Biochemist: The target is a DUF2024 family protein from Pseudomonadaceae: MEVKIFDTHVRTRDGRYLHFDVLVTEELGARAGEFARRWLAGRGIDEADISQGHCSYCHSEIATAEVAEAIRLHGHYILPLEGC

The starting antibody Fv, with heavy (HC) and light (LC) chains each numbered sequentially, is: VH: QITLKESGPTLVKPTQTLTLTCTFSGFSLDGFAMEASWIRQPPGKALEWLASINWEDNKYYNPSLKSRLTVTKDTSKNQVVLTMTNMDPVDTATYYCARLDLSKGDYWGQGTLVTVSS VL: DIQMTQSPSSLSTSVGDRVTITCRASQDVRIYVAWYQQKPGKAPKLLIYDATTLQSGVASRFSGSGSGTDFTFTISSLQPEDVATYFCQQSASLSLTFGQGTKLEIK

Folding the sequences together gives this model.
Amino acid sequence: MEVKIFDTHVRTRDGRYLHFDVLVTEELGARAGEFARRWLAGRGIDEADISQGHCSYCHSEIATAEVAEAIRLHGHYILPLEGC
Amino acid sequence: QITLKESGPTLVKPTQTLTLTCTFSGFSLDGFAMEASWIRQPPGKALEWLASINWEDNKYYNPSLKSRLTVTKDTSKNQVVLTMTNMDPVDTATYYCARLDLSKGDYWGQGTLVTVSS
Amino acid sequence: DIQMTQSPSSLSTSVGDRVTITCRASQDVRIYVAWYQQKPGKAPKLLIYDATTLQSGVASRFSGSGSGTDFTFTISSLQPEDVATYFCQQSASLSLTFGQGTKLEIK
């Protein structure tokens, strides 16, 4: 299973920095930003709390078994990298 | 408060081009991971998605209507514009703009009825 | 395009009754099904997303279930204010598609 990786960086108004990847299939690539917003909202970070942010396509790779299973169940996978 | 408002003609003759504008208030089209969509509903029938445009200026169109549709945005005016060519009476519908943000609920305009008639 | 086939097309029942509406996708849509309520002259209102997640501010009598191709929307105890048309919608592809709707009435 090939996945698209969206490199996501967010700075909050209160000074937090979050770096995470959103992994999706090609057909869900248009939803990568929505998945990022949902994940942040679940962590108590709303759009009003964000001072800077982007979520941009970086590259594609072959999913690991863990990532493939998450995508089968949930359509995406969030890989926390920093500040998460 | 986030609001969306559709504007444009309510009556169009067959073969003419329809241009609709969606104006956003309380929200910037440059916002993090923004997406806007156009959706129509013929009287008494199902909703039909037309087009979407995102923060990276990627555009997505309903494949059955793609040759007739153009979506653009003007971030300085906070507007999204839909153009649909070669209108026909079967295109009579209420046209909505929307931001489909499922984590906070969808934001929809009130809709504008466009009638295509001679 | 992924077709969403909704059943029934209309339903008339009594206050307090359990209401069940089903939706079948022509392809696997995983969990990416939403349920909308629409009253005459109004834009649709999102009730449920990701097949089962109740939108904030929506009454707990509404629920959804399913994954893959078969989805169910339930009103546990019908209230007078629930008279509306209900739609399923899939977002598992670049194209969004909607069910044809179920018109719900009280007899």

Structural biologist: Every structure and binding effect here is computed, not measured.

Biochemist: What happens with HC Phe32Val and LC Ser91Trp?

Structural biologist: HC Phe32, in CDR-H1, nestles among target residues including Val10, Leu40 and Ile50, while the LC Ser91 backbone, in CDR-L3, hydrogen-bonds to target Arg31. The mutant is a poorer predicted binder. No reliable structure emerges, but valine may underfill the pocket, or tryptophan may crowd its neighbours.

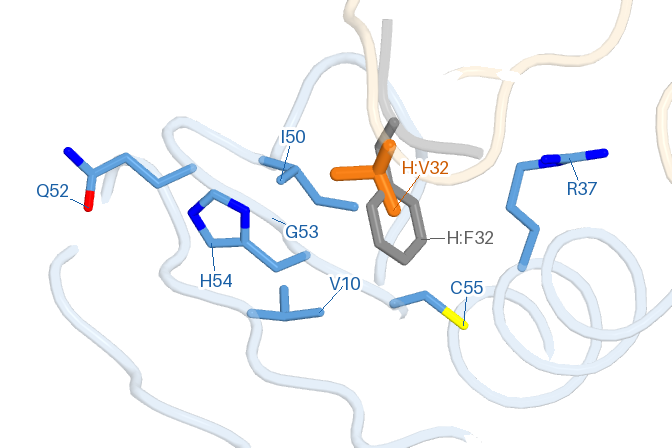
HC Phe32Val near target Val10 and Ile50, with the old side chain gray, the new orange and target residues blue. In every panel, a dashed line is a polar contact in that particular model; the text follows the consensus of the predictions, so the two can differ.

Biochemist: How about HC Glu56Tyr, HC Tyr60Pro and LC Asp50Ala?

Structural biologist: In CDR-H2, Glu56 hydrogen-bonds to target Ser56 and Tyr60 touches target Ala30; LC Asp50 salt-bridges target Arg38. This is a far poorer predicted binder. Its placement is uncertain, though losing the charge pair or straining the backbone with proline could hurt.

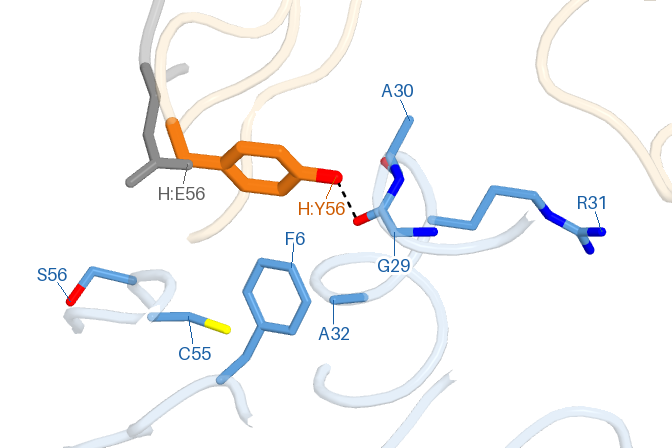
HC Glu56Tyr near target Cys55 and Ser56.

Biochemist: And LC Arg30Ile with LC Tyr32Leu, in CDR-L1?

Structural biologist: The originals hydrogen-bond to the target backbone at Ile71 and His74 respectively, and the tyrosine also contacts target Leu28 and Phe35. The pair makes a better predicted binder, now the best design so far. LC Ile30 rests against target Leu73 and His74, LC Leu32 keeps the Leu28 contact, and LC Ser91 engages target Arg31 more fully. Nonpolar packing may suit this patch, since hydrogen bonds must compete with water.

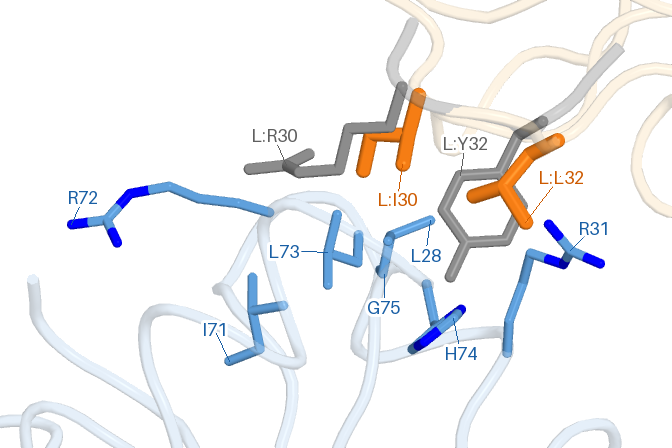
LC Arg30Ile and Tyr32Leu near target Leu28, Leu73 and His74.

Biochemist: What if we add HC Glu35Thr, HC Ser103Gly and LC Ala92Tyr?

Structural biologist: HC Glu35 grazes target Ala30 and Arg37, HC Ser103 contacts target Arg38, and LC Ala92 scarcely reaches target Glu27 and Leu28. We get a better predicted binder, and all three swaps carry forward. LC Tyr92 lies against Glu27 and Leu28, hydrogen-bonding to the glutamate; HC Thr35 brushes target Glu34, and HC Gly103 makes no lasting contact. The tyrosine's reach plausibly helps, but its share isn't isolated.

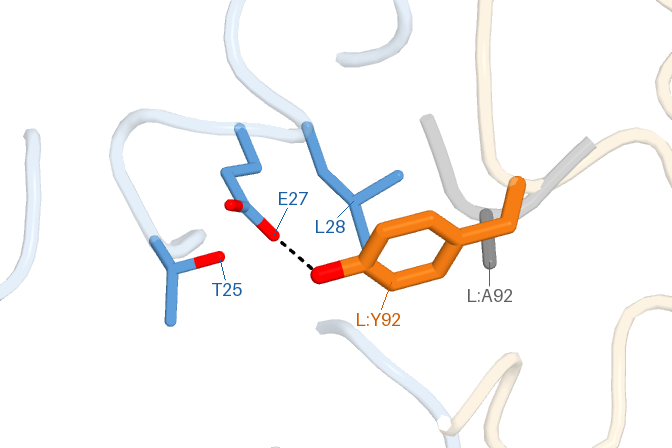
LC Ala92Tyr near target Glu27 and Leu28.

Biochemist: What do HC Phe32Ala and HC Leu102Val do?

Structural biologist: HC Phe32 fills its pocket, and HC Leu102, in CDR-H3, lies along target helix residues Arg31, Glu34 and Phe35. The result is a far poorer predicted binder than the best design so far. The valine retains those helix contacts, whereas the alanine merely skims target Glu47, so the emptied pocket is the likelier cause.

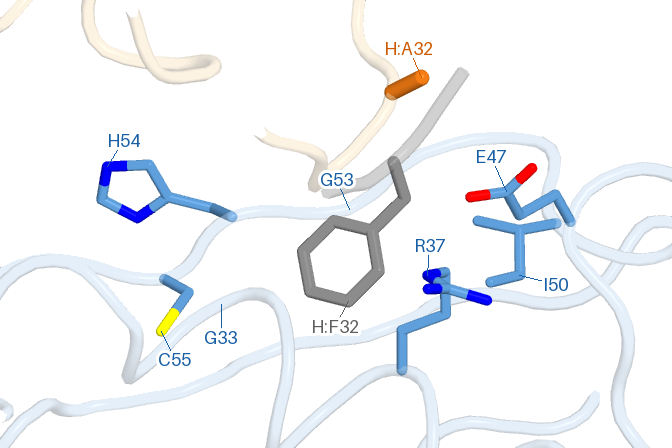
HC Phe32Ala near target Arg37, Glu47 and Ile50.

Biochemist: Consider HC Glu56Asp, LC Ser91Thr and LC Leu96Phe.

Structural biologist: Of these, only LC Ser91 currently holds the target steadily, at Arg31. This mutant is a poorer predicted binder. The threonine adds a hydrogen bond to Arg31, the aspartate grazes target Cys55, and the phenylalanine finds no stable partner. HC Leu102 and LC Leu94 lose their packing against Arg31, which may outweigh the added bond.

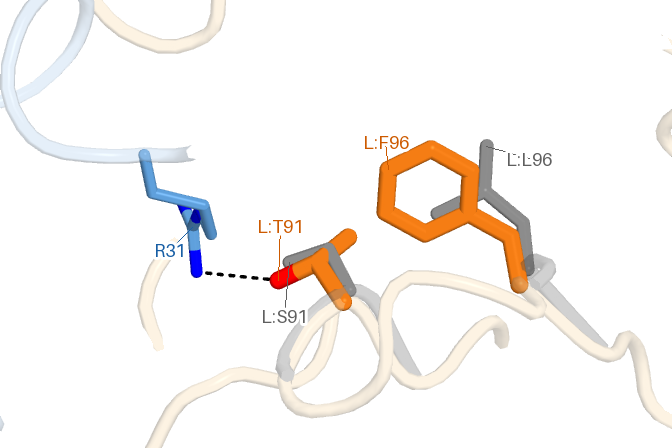
LC Ser91Thr and Leu96Phe with target Arg31.

Biochemist: And HC Phe32His, LC Asp50Ile and LC Ser91Arg?

Structural biologist: Those positions engage the pocket, target Arg38 and target Arg31, respectively. Together the swaps give a far poorer predicted binder, with no dependable structure. Burying a polar ring, removing a salt bridge and placing arginine beside arginine could each contribute.

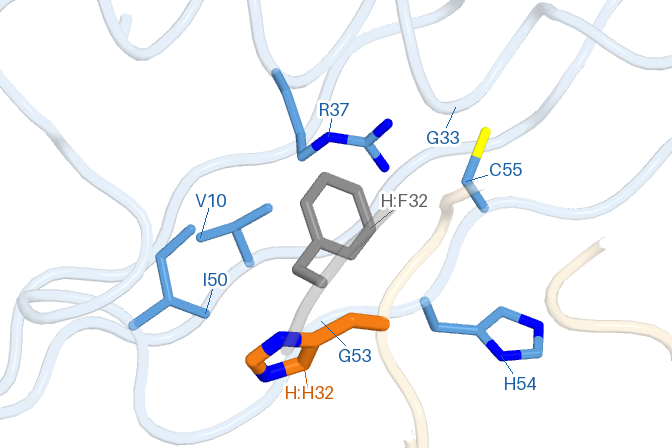
HC Phe32His near target Val10, Arg37 and Ile50.

Biochemist: What about HC Leu102Asp with LC Tyr92Ala?

Structural biologist: The leucine lines the target helix, and the tyrosine covers target Glu27 and Leu28. That yields a much poorer predicted binder. HC Asp102 salt-bridges target Arg38 but no longer packs against target Arg31 or Glu34, and LC Ala92 hardly reaches the surface. A new charge pair apparently cannot repay the lost packing.

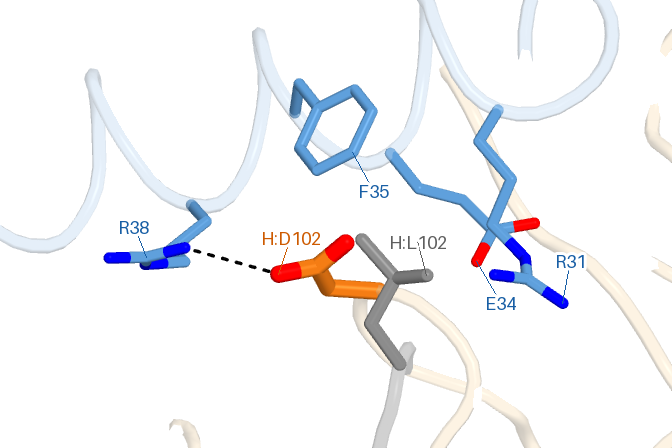
HC Leu102Asp near target Glu34, Phe35 and Arg38.

Biochemist: How do HC Phe27Tyr, HC Phe32Val and LC Leu96Glu fare?

Structural biologist: HC Phe27 touches target Glu47, HC Phe32 occupies the pocket, and LC Leu96 has no consistent contact. It is a poorer predicted binder. The tyrosine keeps Glu47 and the glutamate salt-bridges target Arg31, but the valine retains only target Gly53, again suggesting an underfilled pocket.

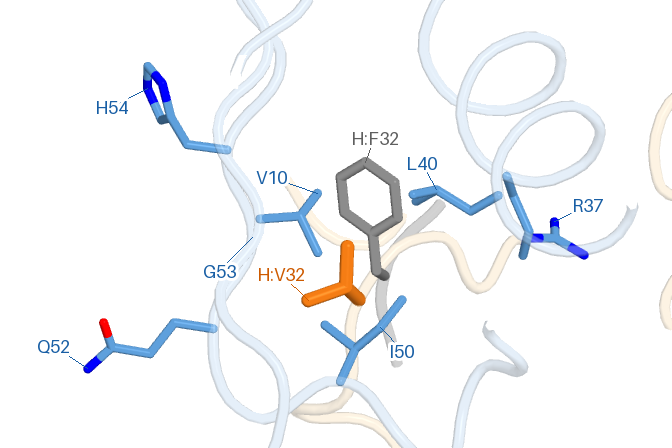
HC Phe32Val near target Val10, Leu40 and Gly53.

Biochemist: What follows from HC Leu100Phe and LC Ser91Asn?

Structural biologist: HC Leu100 grazes target Glu34, and LC Ser91 has its backbone bond to target Arg31. A far poorer predicted binder results. That bond survives and the new ring makes little contact, but HC Phe32 loses target Leu40 and LC Tyr92 loses target Leu28. Extra bulk may be displacing the neighbouring loops.

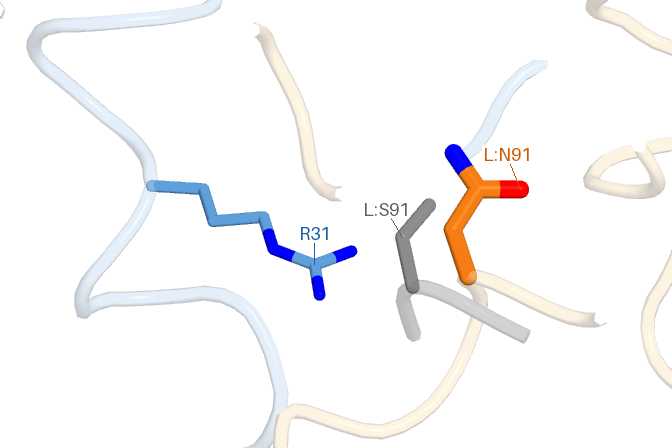
LC Ser91Asn with target Arg31.

Biochemist: And LC Tyr92Phe with LC Ser93Arg?

Structural biologist: The tyrosine hydrogen-bonds to target Glu27, while the serine brushes target Arg31. This is a comparable predicted binder, so neither swap is kept. LC Phe92 still covers target Glu27 and Leu28, and LC Arg93 salt-bridges Glu27. Perhaps the hydroxyl is dispensable, or the salt bridge compensates.

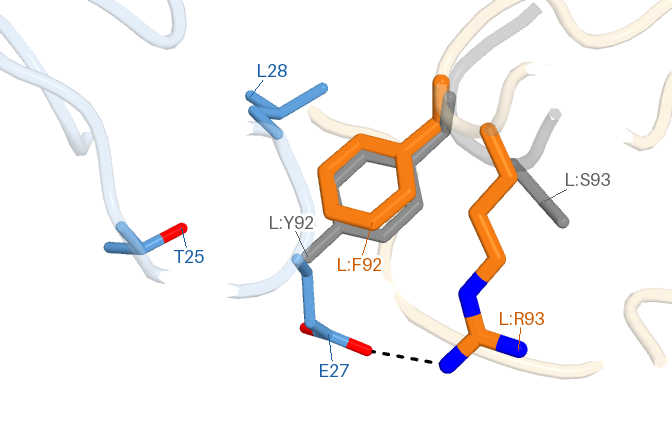
LC Tyr92Phe and Ser93Arg near target Glu27 and Leu28.

Biochemist: What about HC Gly31Tyr and HC Ala33Arg?

Structural biologist: They flank HC Phe32: the glycine has no regular partner, and the alanine sits against target Gly33 and Arg37. The mutant is a far poorer predicted binder. HC Tyr31 gains hydrogen bonds to target Arg37 and Ser51, but HC Arg33 makes only glancing contacts and HC Phe32 loses target Ala36. Small neighbours probably help seat the ring.

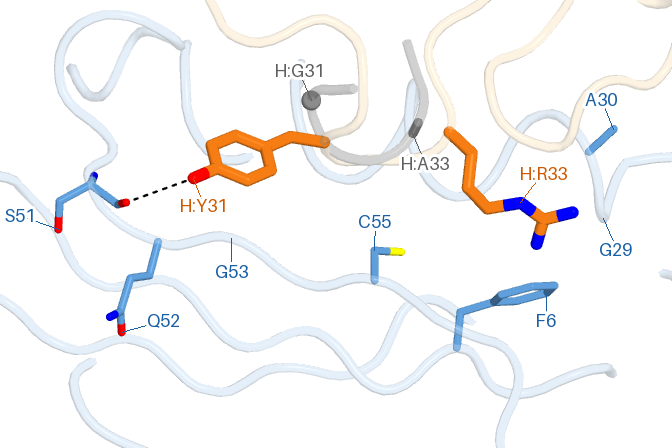
HC Gly31Tyr and Ala33Arg near target Ala30, Ser51 and Cys55, with the old binder overlaid on the new pose.

Biochemist: Suppose we make HC Glu56Thr and LC Tyr92Asn.

Structural biologist: The glutamate has no steady contact, while the tyrosine spans target Glu27 and Leu28. We get a much poorer predicted binder. The threonine stays unengaged, the asparagine only skims that patch, and LC Ile30 loses target His74. Losing the aromatic ring seems the likelier cause.

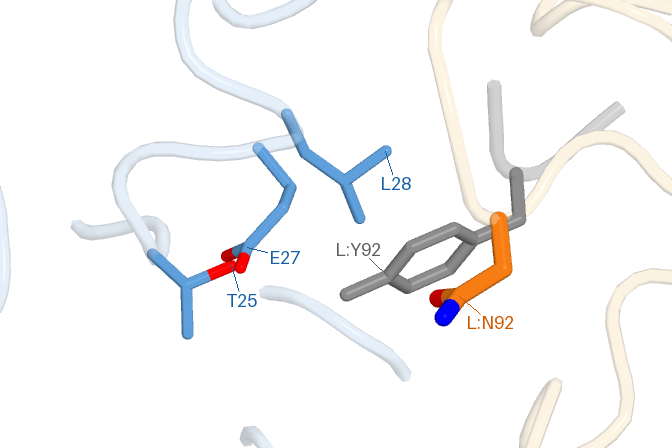
LC Tyr92Asn near target Glu27 and Leu28.

Biochemist: How about HC Lys104Asp and LC Leu94Tyr?

Structural biologist: The lysine, in CDR-H3, grazes target Arg38; the leucine, in CDR-L3, contacts target Ala30 and Arg31. This is a better predicted binder and becomes the best design so far. HC Asp104 salt-bridges Arg38. LC Tyr94 preserves the packing and hydrogen-bonds to target Glu34, as HC Thr35 now does too. Both the complementary charge and the added hydroxyl may help.

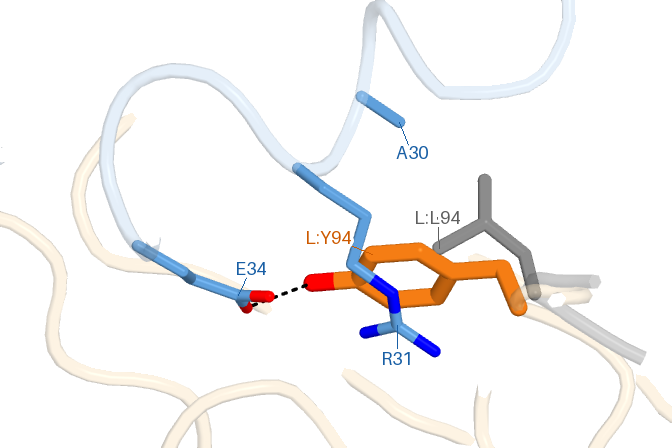
LC Leu94Tyr near target Ala30, Arg31 and Glu34.

Biochemist: And HC Trp55Tyr with LC Ile30Tyr?

Structural biologist: The tryptophan lightly touches target Gly53 and Cys55, and the isoleucine rests on target His74. The swaps make a poorer predicted binder. HC Tyr55 just reaches Cys55, LC Tyr30 shifts to target Arg72 and Gly75, and HC Thr35 loses its bond to target Glu34. The contacts don't reveal which swap is responsible.

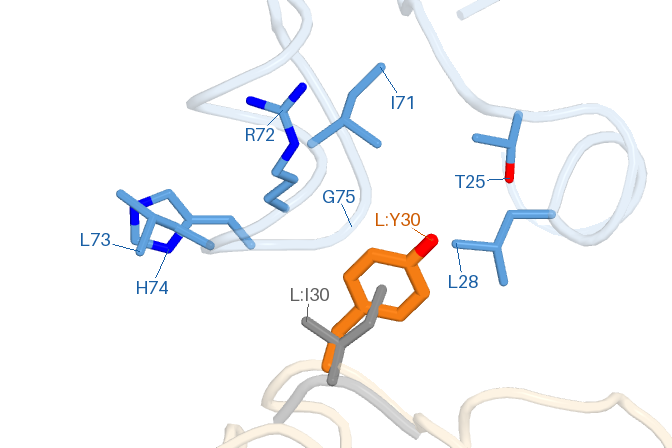
LC Ile30Tyr near target Arg72, His74 and Gly75.

Biochemist: Which design comes out best overall?

Structural biologist: The one combining HC Glu35Thr, Ser103Gly and Lys104Asp with LC Arg30Ile, Tyr32Leu, Ala92Tyr and Leu94Tyr. It is a far better predicted binder than the start, with a confidently modelled interface: VH: QITLKESGPTLVKPTQTLTLTCTFSGFSLDGFAMTASWIRQPPGKALEWLASINWEDNKYYNPSLKSRLTVTKDTSKNQVVLTMTNMDPVDTATYYCARLDLGDGDYWGQGTLVTVSS VL: DIQMTQSPSSLSTSVGDRVTITCRASQDVIILVAWYQQKPGKAPKLLIYDATTLQSGVASRFSGSGSGTDFTFTISSLQPEDVATYFCQQSYSYSLTFGQGTKLEIK

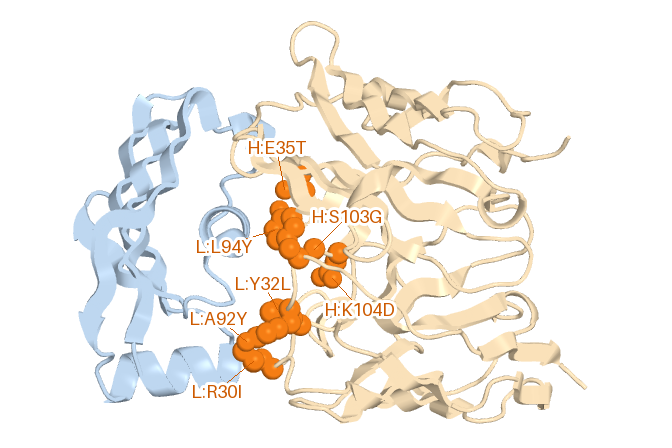
The whole final complex, with the target pale blue, the binder pale orange and side chains that differ from the start as orange spheres.

Biochemist: So what does this target want from a binder?

Structural biologist: The predictions favor phenylalanine at HC 32, flanked by small residues, in the pocket lined by target Val10, Leu40 and Ile50, plus an aromatic ring at LC 92 over target Glu27 and Leu28. They favor aspartates at HC 101, HC 104 and LC 50 around target Arg38, leucine at HC 102 along the helix, and hydroxyls at HC 35 and LC 94 for target Glu34. Aliphatic side chains suit LC 30 and 32.

They disfavor shrinking either aromatic anchor, enlarging LC Ser91 or the neighbours of HC Phe32, removing LC Asp50, and trading packing for an extra polar contact. Because the swaps come in groups, each single-position preference remains an inference.